User: What chemical problem does a nanobody face on the DUF473 domain-containing protein from Methanococcaceae?

The target sequence is: MKVVVLTGIAPEGISKLVNNHLYTFNLKNFTNIIAITSSLDIGDFVFLTEMPKEDTIPGTEGVIAQIKSLKIVTQKEKLPYNEETEYVIAKIQLEVVGYGACVEIMDSKELLPITATVKINSIYN

The starting nanobody is: QVQLVESGGGLVQAGGSLRLSCAASGSKIRNYDMGWYRQAPGKQRELVAAIDTDGDGTYADSVKGRFTLSRDNAKNTVYLQMNSLKPEDTAVYYCNVLSNGRYWGQGTQVTVSS

Co-folded model of the target and the binder:
């Protein structure tokens, strides 16, 4: 199946998704934000990996999930010495569909999300 | 966009068989992995079988050895052969395109009586 890959996903978040079968991620990675805002919508499938974009290659294993909810928010964070920063978060609720591995990585521009051909190895039910 | 029409459901006794069909129009399915889902009353829709563009099938553990997914790209159609049916297989069955399928058909009702 051809899917968008969400890269650099924290292993703890992947573990919660696998264990609970449904989990909401708060994603800040620029490539993942672009994928979500330009290429993805509710009902689409994604492939999740802890590997960063540059290390996502054929044979990379991951979780196949379906988007149940999707929202883009701006959040403020307080820093020491009365400094403040503002950043974009993609809140994405995912449901486990199964597990698989990358077979082929599609070419992408440096800042764009990876699209991959993924082989489904197992279906969660 | 792909339009999908499921058919072949019905009432069958436990241990019986049914063959579901999914006719696609608006796009050729030969370029897409295809899946069969089911939704029982009060439950969420679940993927039970997937077939890739090469015709390789992957199955949920609950249906392995009983269900066989096949595709006929010339007819733009996928099939689900369901054998050794059990009461827990009672559901509305749907097909869809994996990855980018956002359209759902009406589904086809399968009812397995004891």
């Amino acid at each position: 199946m051809k899917v968008v890959v969400l890269t650099g996903i924290a292993p703890e978040g992947i573990s919660k998704l696998v264990n609970n079968h449904l989990y909401t991620f708060n994603l800040k990675n620029f490539t993942n934000i672009i994928a979500i805002t330009s290429s993805l919508d509710i009902g689409d499938f994604v492939f999740l990996t802890e590997m960063p974009k540059e290390d996502t290659i054929p044979g990379t294993e991951g979780v196949i999930a379906q988007i149940k909810s999707l929202k883009i928010v701006t959040q403020k964070e307080k820093l020491p010495y009365n400094e403040e920063t503002e950043y974009v978060i993609a809140k994405i609720q995912l449901e486990v569909v199964g597990y698989g591995a990358c077979v082929e990585i599609m070419d992408s521009k440096e800042l764009l999300p990876i699209t991959a051909t993924v082989k489904i190895n197992s279906i969660y039910n | 966009q792909v339009q999908l029409v499921e058919s072949g459901g019905g009432l069958v006794q436990a241990g019986g068989s049914l063959r579901l069909s999914c006719a696609a129009s608006g796009s050729k399915i030969r370029n897409y992995d295809m899946g069969w889902y089911r939704q029982a009353p009060g439950k969420q829709r679940e993927l039970v079988a997937a077939i890739d563009t090469d015709g390789d099938g992957t199955y949920a553990d609950s249906v392995k050895g009983r269900f066989t997914l096949s595709r006929d790209n010339a007819k733009n159609t996928v099939y689900l052969q369901m054998n050794s049916l059990k009461p827990e297989d009672t559901a509305v069955y749907y097909c869809n395109v994996l990855s980018n399928g956002r359209y759902w058909g009406q589904g086809t009702q399968v009812t397995v009586s004891s």

Advisor: The site is built mostly of strands and mixes opposite charges, hydrophobic side chains and exposed backbone, each needing a different partner. The structures and binding outcomes here are all computed predictions, with no assay behind them. Numbering runs sequentially along each chain, not by an antibody scheme.

At the start, binder D52 and D56 form salt bridges with target K119, and binder R102 with target D44. Binder D33 and T58 hydrogen-bond to the backbone of target M1 and I120, respectively, while framework L47 rests against target I123.

User: What does A50Y/N100R/R102N do to the nanobody?

Advisor: This mutant is far inferior by the score and has no reliable pose. A50 in CDR2 only grazes target I120 and I123, and N100 in CDR3 grazes D44. Removing R102's charge or crowding position 50 could be responsible, but the mutations cannot be separated.

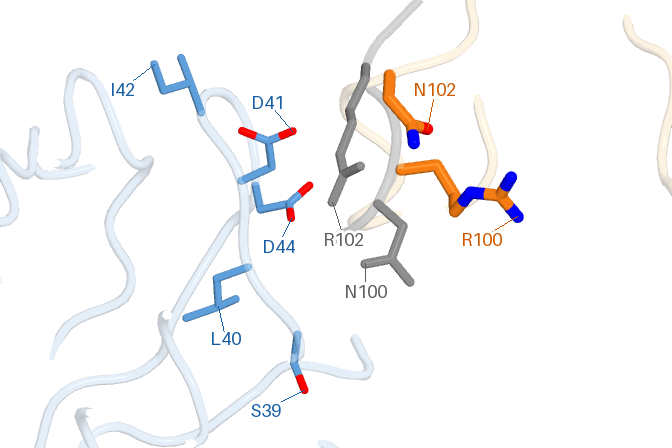
R102N and N100R near target D41, I42 and D44, with old side chains gray, new ones orange and target residues blue. Each close-up shows one of several predicted models, with close polar atoms joined by dashes; the description keeps to bonds found in a majority of the models.

User: And D33Y/D52Y/S99F?

Advisor: By the score it is far inferior, with no dependable placement. Aromatic rings replace the CDR1 aspartate at target M1, an aspartate paired with K119, and a CDR3 serine skimming K2, D44 and F45. Added bulk and lost polar bonds are both plausible causes.

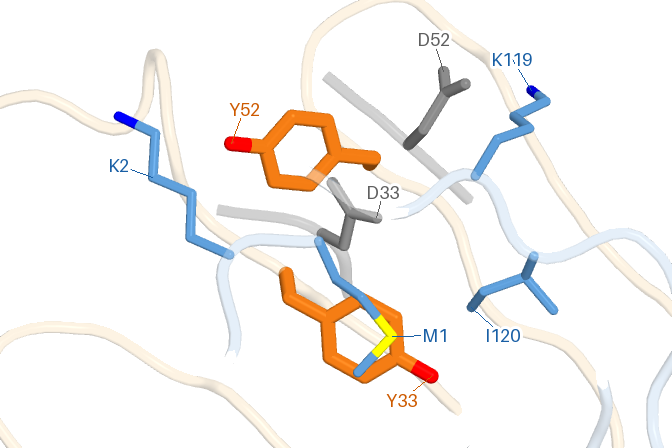
D33Y and D52Y overlaid on the earlier pose, near target M1 and K119.

User: What about D33F alone?

Advisor: It too is far inferior by the score. Phenylalanine cannot make D33's hydrogen bond to the target M1 backbone, and no convincing pose emerges. This spot seems to suit a small polar group.

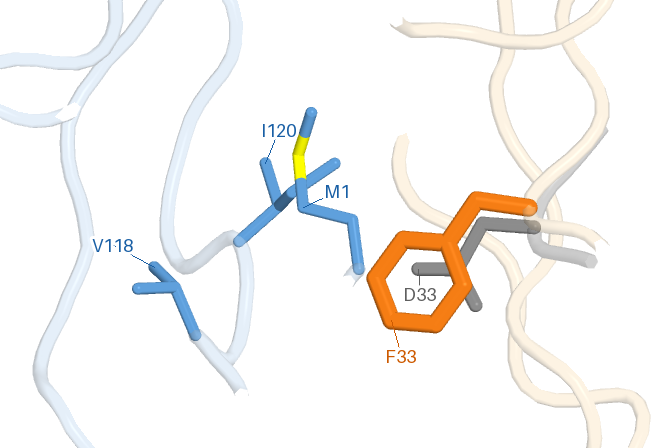
D33F overlaid on the earlier pose, near target M1, V118 and I120.

User: How does N100K fare?

Advisor: It is far superior by the score and becomes the best design so far. Where asparagine only brushed target D44, lysine lies against it, forms a salt bridge and hydrogen-bonds to the S39 backbone. Its long, positive side chain suits that acidic spot and may steady CDR3, since binder L98 now packs against target M1 and binder S99 against F45.

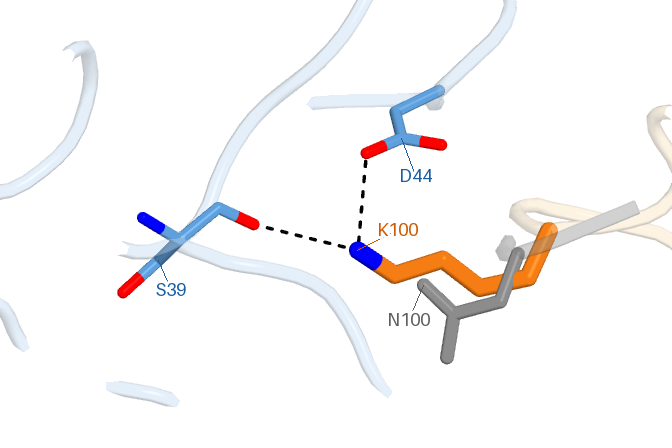
N100K with target S39 and D44.

User: With K100 in place, what does A50P do?

Advisor: The result is far inferior by the score. Proline fits more closely against target I120 and I123, but binder T58 loses its packing with both, and binder S62 loses its hydrogen bond to target N125. Proline may distort the strand supporting CDR2.

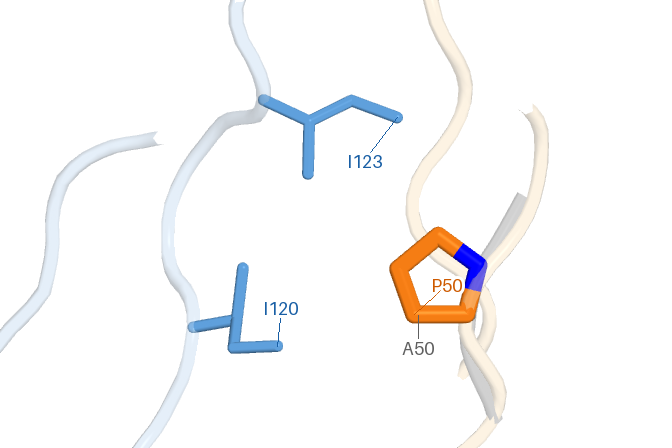
A50P with target I120 and I123.

User: And D33H?

Advisor: That mutant comes out far inferior by the score. The nanobody adopts a different pose, with histidine against target F30 and I33 instead of M1. Like phenylalanine, it apparently cannot take over aspartate's anchoring role.

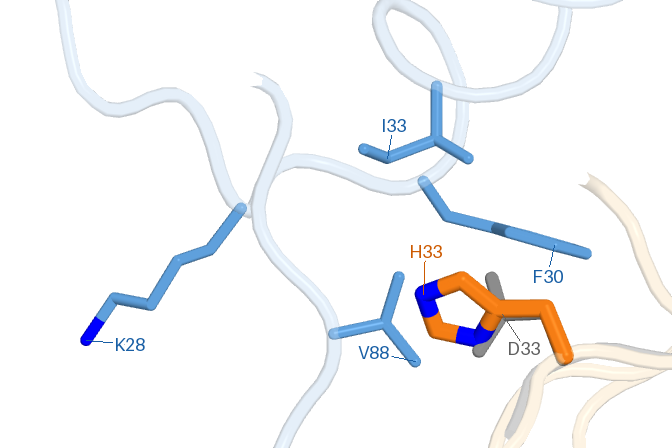
D33H near target F30 and I33, with the old binder overlaid on the new pose.

User: What happens with Y59V/S99L/R102W?

Advisor: It is far inferior by the score, and its placement is uncertain. Y59 in CDR2 hardly reaches target I123, but S99 by now hydrogen-bonds to the K2 backbone and pairs backbone to backbone with F45. Leucine may disturb that fit, and tryptophan cannot keep R102's salt bridge to target D44.

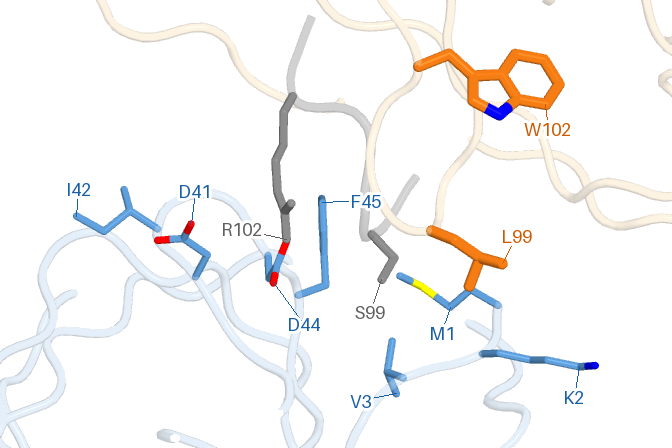
S99L and R102W near target K2, D44 and F45.

User: What about G101I in CDR3?

Advisor: By the score this is superior, so it joins K100 in the best design so far. Glycine makes no lasting contact, whereas isoleucine packs against target F45 and forms a backbone hydrogen bond with G43. Binder R102 also gains a bond to the target I42 backbone. A branched hydrophobic residue suits the aromatic ring and may favor an extended loop. That apparently outweighs losing the contacts of binder E46 and A60 with target N125, and T58's packing against I120.

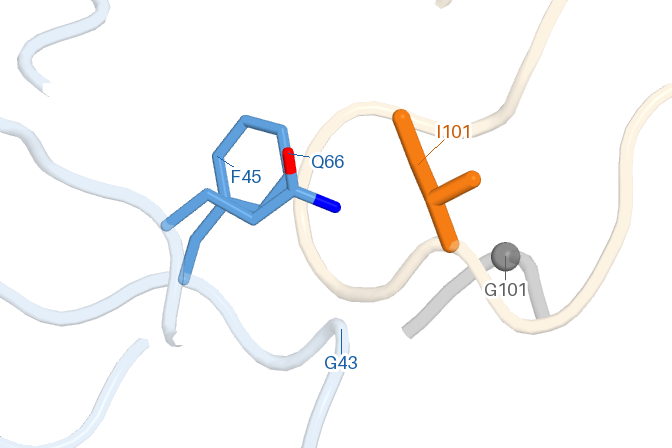
G101I with target G43, F45 and Q66.

User: How does D56Y/L98M/R102W compare with that?

Advisor: It ranks far inferior by the score, without a trustworthy pose. The mutations remove the charges that pair with target K119 and D44 and alter the leucine lying against F45. Losing salt bridges on both sides of the site is a likely cause, though unproven.

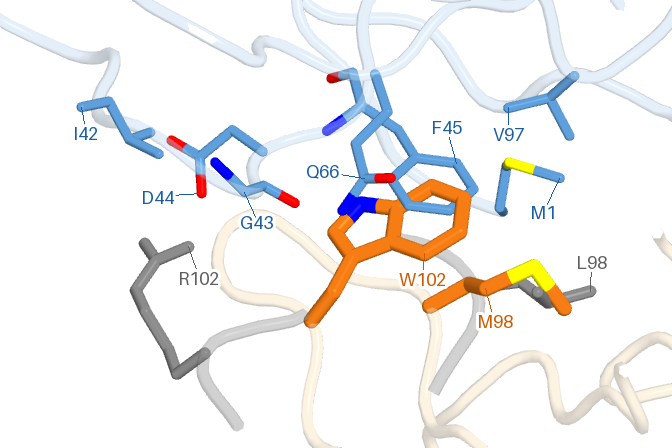
R102W and L98M overlaid on the earlier pose, near target M1, D44 and F45.

User: And S99R/I101V/R102K?

Advisor: This combination is far inferior by the score. V101 keeps isoleucine's contacts, but R99 loses the backbone pairing with target F45, and K102 holds neither I42 nor D44. New binder contacts with target N125 and I120 do not compensate. Positive charge alone seems not to reproduce R102's bonds, although R99 may also displace the loop.

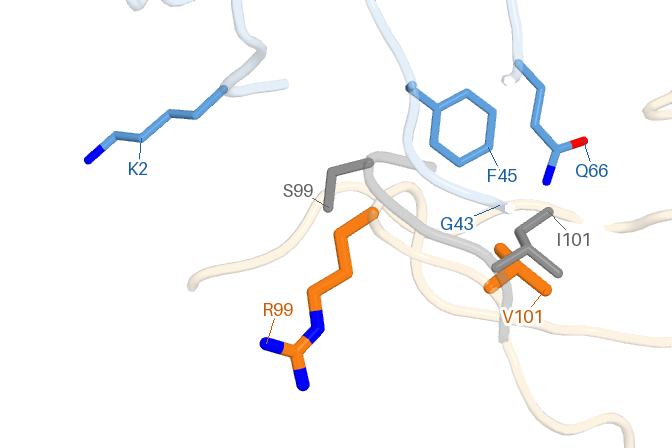
I101V and S99R near target K2, G43 and F45.

User: What does T58S do in CDR2?

Advisor: The mutant is far inferior by the score. Serine keeps the hydrogen bond to the target I120 backbone and packs against I123 instead of S122, while binder R102 loses its bond to I42. Threonine's methyl group may help seat the nanobody, but these small shifts do not fully explain the drop.

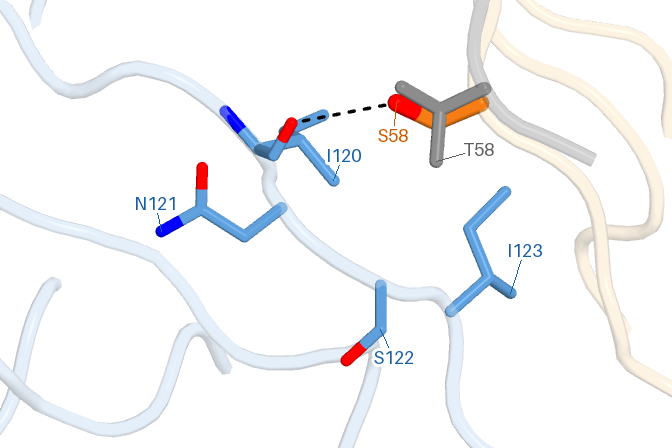
T58S with target I120, S122 and I123.

User: What about D52W/S99L/K100W?

Advisor: By the score, it is far inferior. No credible pose remains once bulky residues replace the binder's contacts with target K119, F45 and D44. Crowding or lost charge could each contribute.

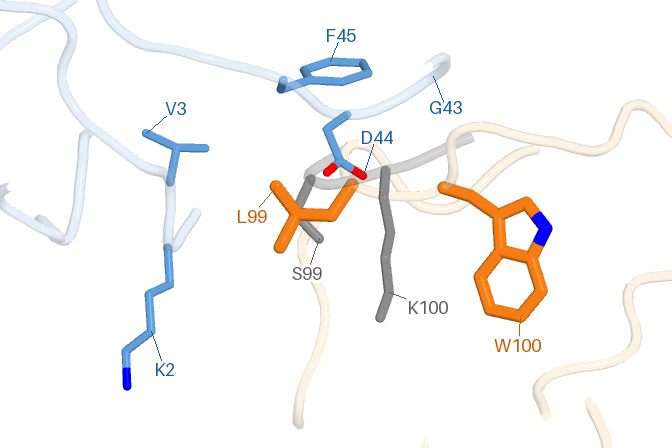
S99L and K100W overlaid on the earlier pose, near target D44 and F45.

User: And Y59F/L98K/K100N?

Advisor: This one is also far inferior by the score, with no settled pose. Position 59, at the fringe of target I123, only loses a hydroxyl. The likelier problems are putting a charge where L98 meets target F45 and undoing the helpful lysine beside D44.

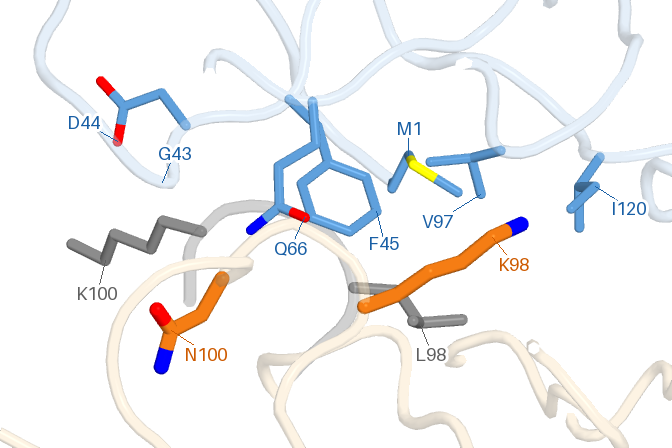
K100N and L98K overlaid on the earlier pose, near target M1, D44 and F45.

User: How does S99N fare by itself?

Advisor: It proves far inferior by the score. Asparagine hydrogen-bonds to the target K2 backbone, and binder T58 regains packing against I120, but the backbone pairing with F45 disappears. Even a modestly larger side chain may push the two backbones apart.

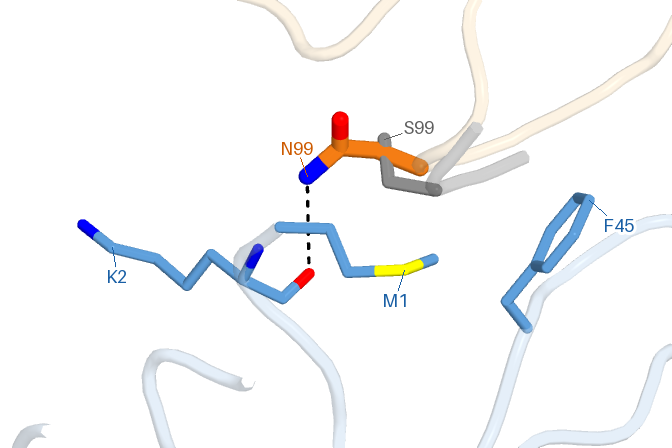
S99N with target M1, K2 and F45.

User: And S99L alone?

Advisor: Again the mutant is far inferior by the score. Serine's pairing with target F45 gives way to an unresolved pose. Polar and nonpolar replacements both fare poorly, which points to size as the problem.

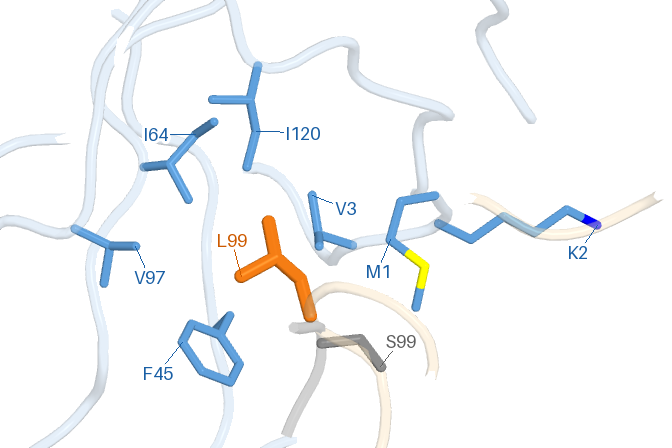
S99L near target K2, V3 and F45.

User: What does D33P/T58V/I101T do?

Advisor: It is far inferior by the score and cannot be placed reliably. Proline and valine lack the groups that hydrogen-bond to the target M1 and I120 backbones, and threonine offers F45 less hydrophobic surface. No single mutation can be blamed.

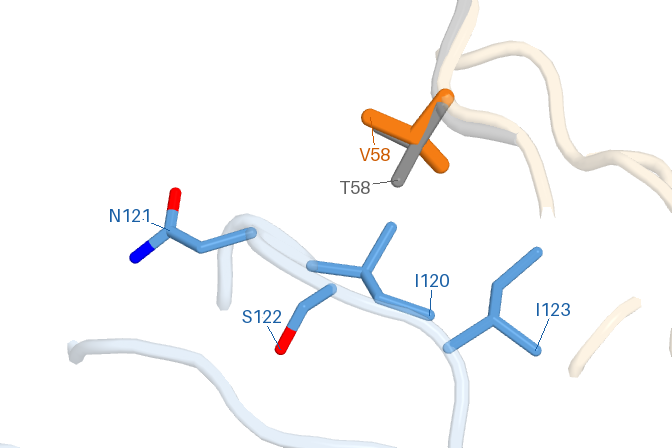
T58V overlaid on the earlier pose, near target I120, S122 and I123.

User: What about R30E/D52H/S99G?

Advisor: This mutant is superior by the score and becomes the best design so far. Position 30 in CDR1 has no stable target contact before or after. H52 trades a salt bridge for packing against target K119, while binder D54 gains a salt bridge to that lysine and D56 packs against it. Binder T58 adds contact with target N121. G99 keeps the backbone pairing with F45, consistent with a tight space. The credit belongs to the mutations as a group.

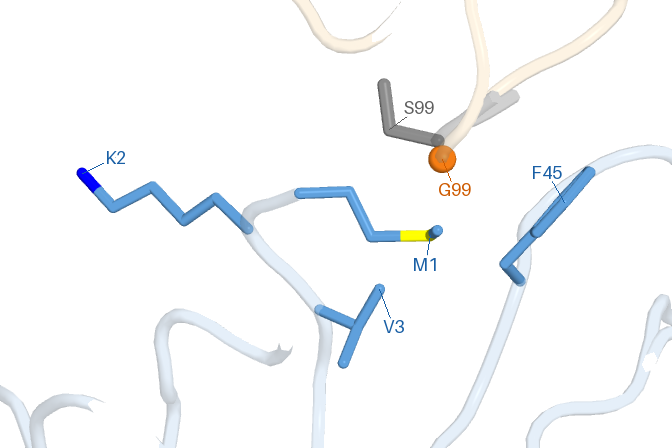
S99G with target M1, K2 and F45.

User: Which design is best overall?

Advisor: The one carrying R30E/D52H/S99G/N100K/G101I. It is far superior to the start by the score, and its interface is predicted with confidence.

Its sequence is: QVQLVESGGGLVQAGGSLRLSCAASGSKIENYDMGWYRQAPGKQRELVAAIHTDGDGTYADSVKGRFTLSRDNAKNTVYLQMNSLKPEDTAVYYCNVLGKIRYWGQGTQVTVSS

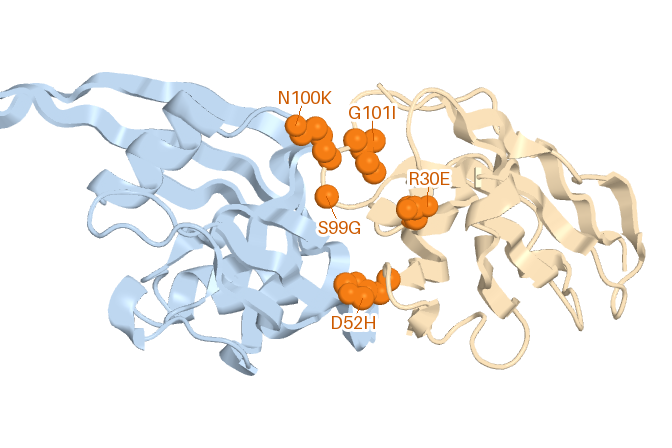
The whole final complex, with the target pale blue, the binder pale orange and side chains that differ from the start as orange spheres.

User: So what does this target want from a binder?

Advisor: The predictions favor a CDR3 that pairs with the backbone of target G43 and F45. That calls for glycine or serine at binder position 99, flanked by hydrophobic L98 and I101 against F45. Near target D44 they favor R102's salt bridge and lysine at 100, although K100's own contacts fade in the final model.

Across the site, they favor acidic binder D54 and D56 around target K119, with histidine accommodated at 52. Binder D33 and T58 supply compact polar groups for the target M1 and I120 backbones, while framework L47 and D61 meet target I123 and N125.

They disfavor rings at binder position 33, proline at 50, serine at 58 and anything tried that is larger than serine at 99. Replacing R102 also looks risky, though that evidence comes only from combined mutations.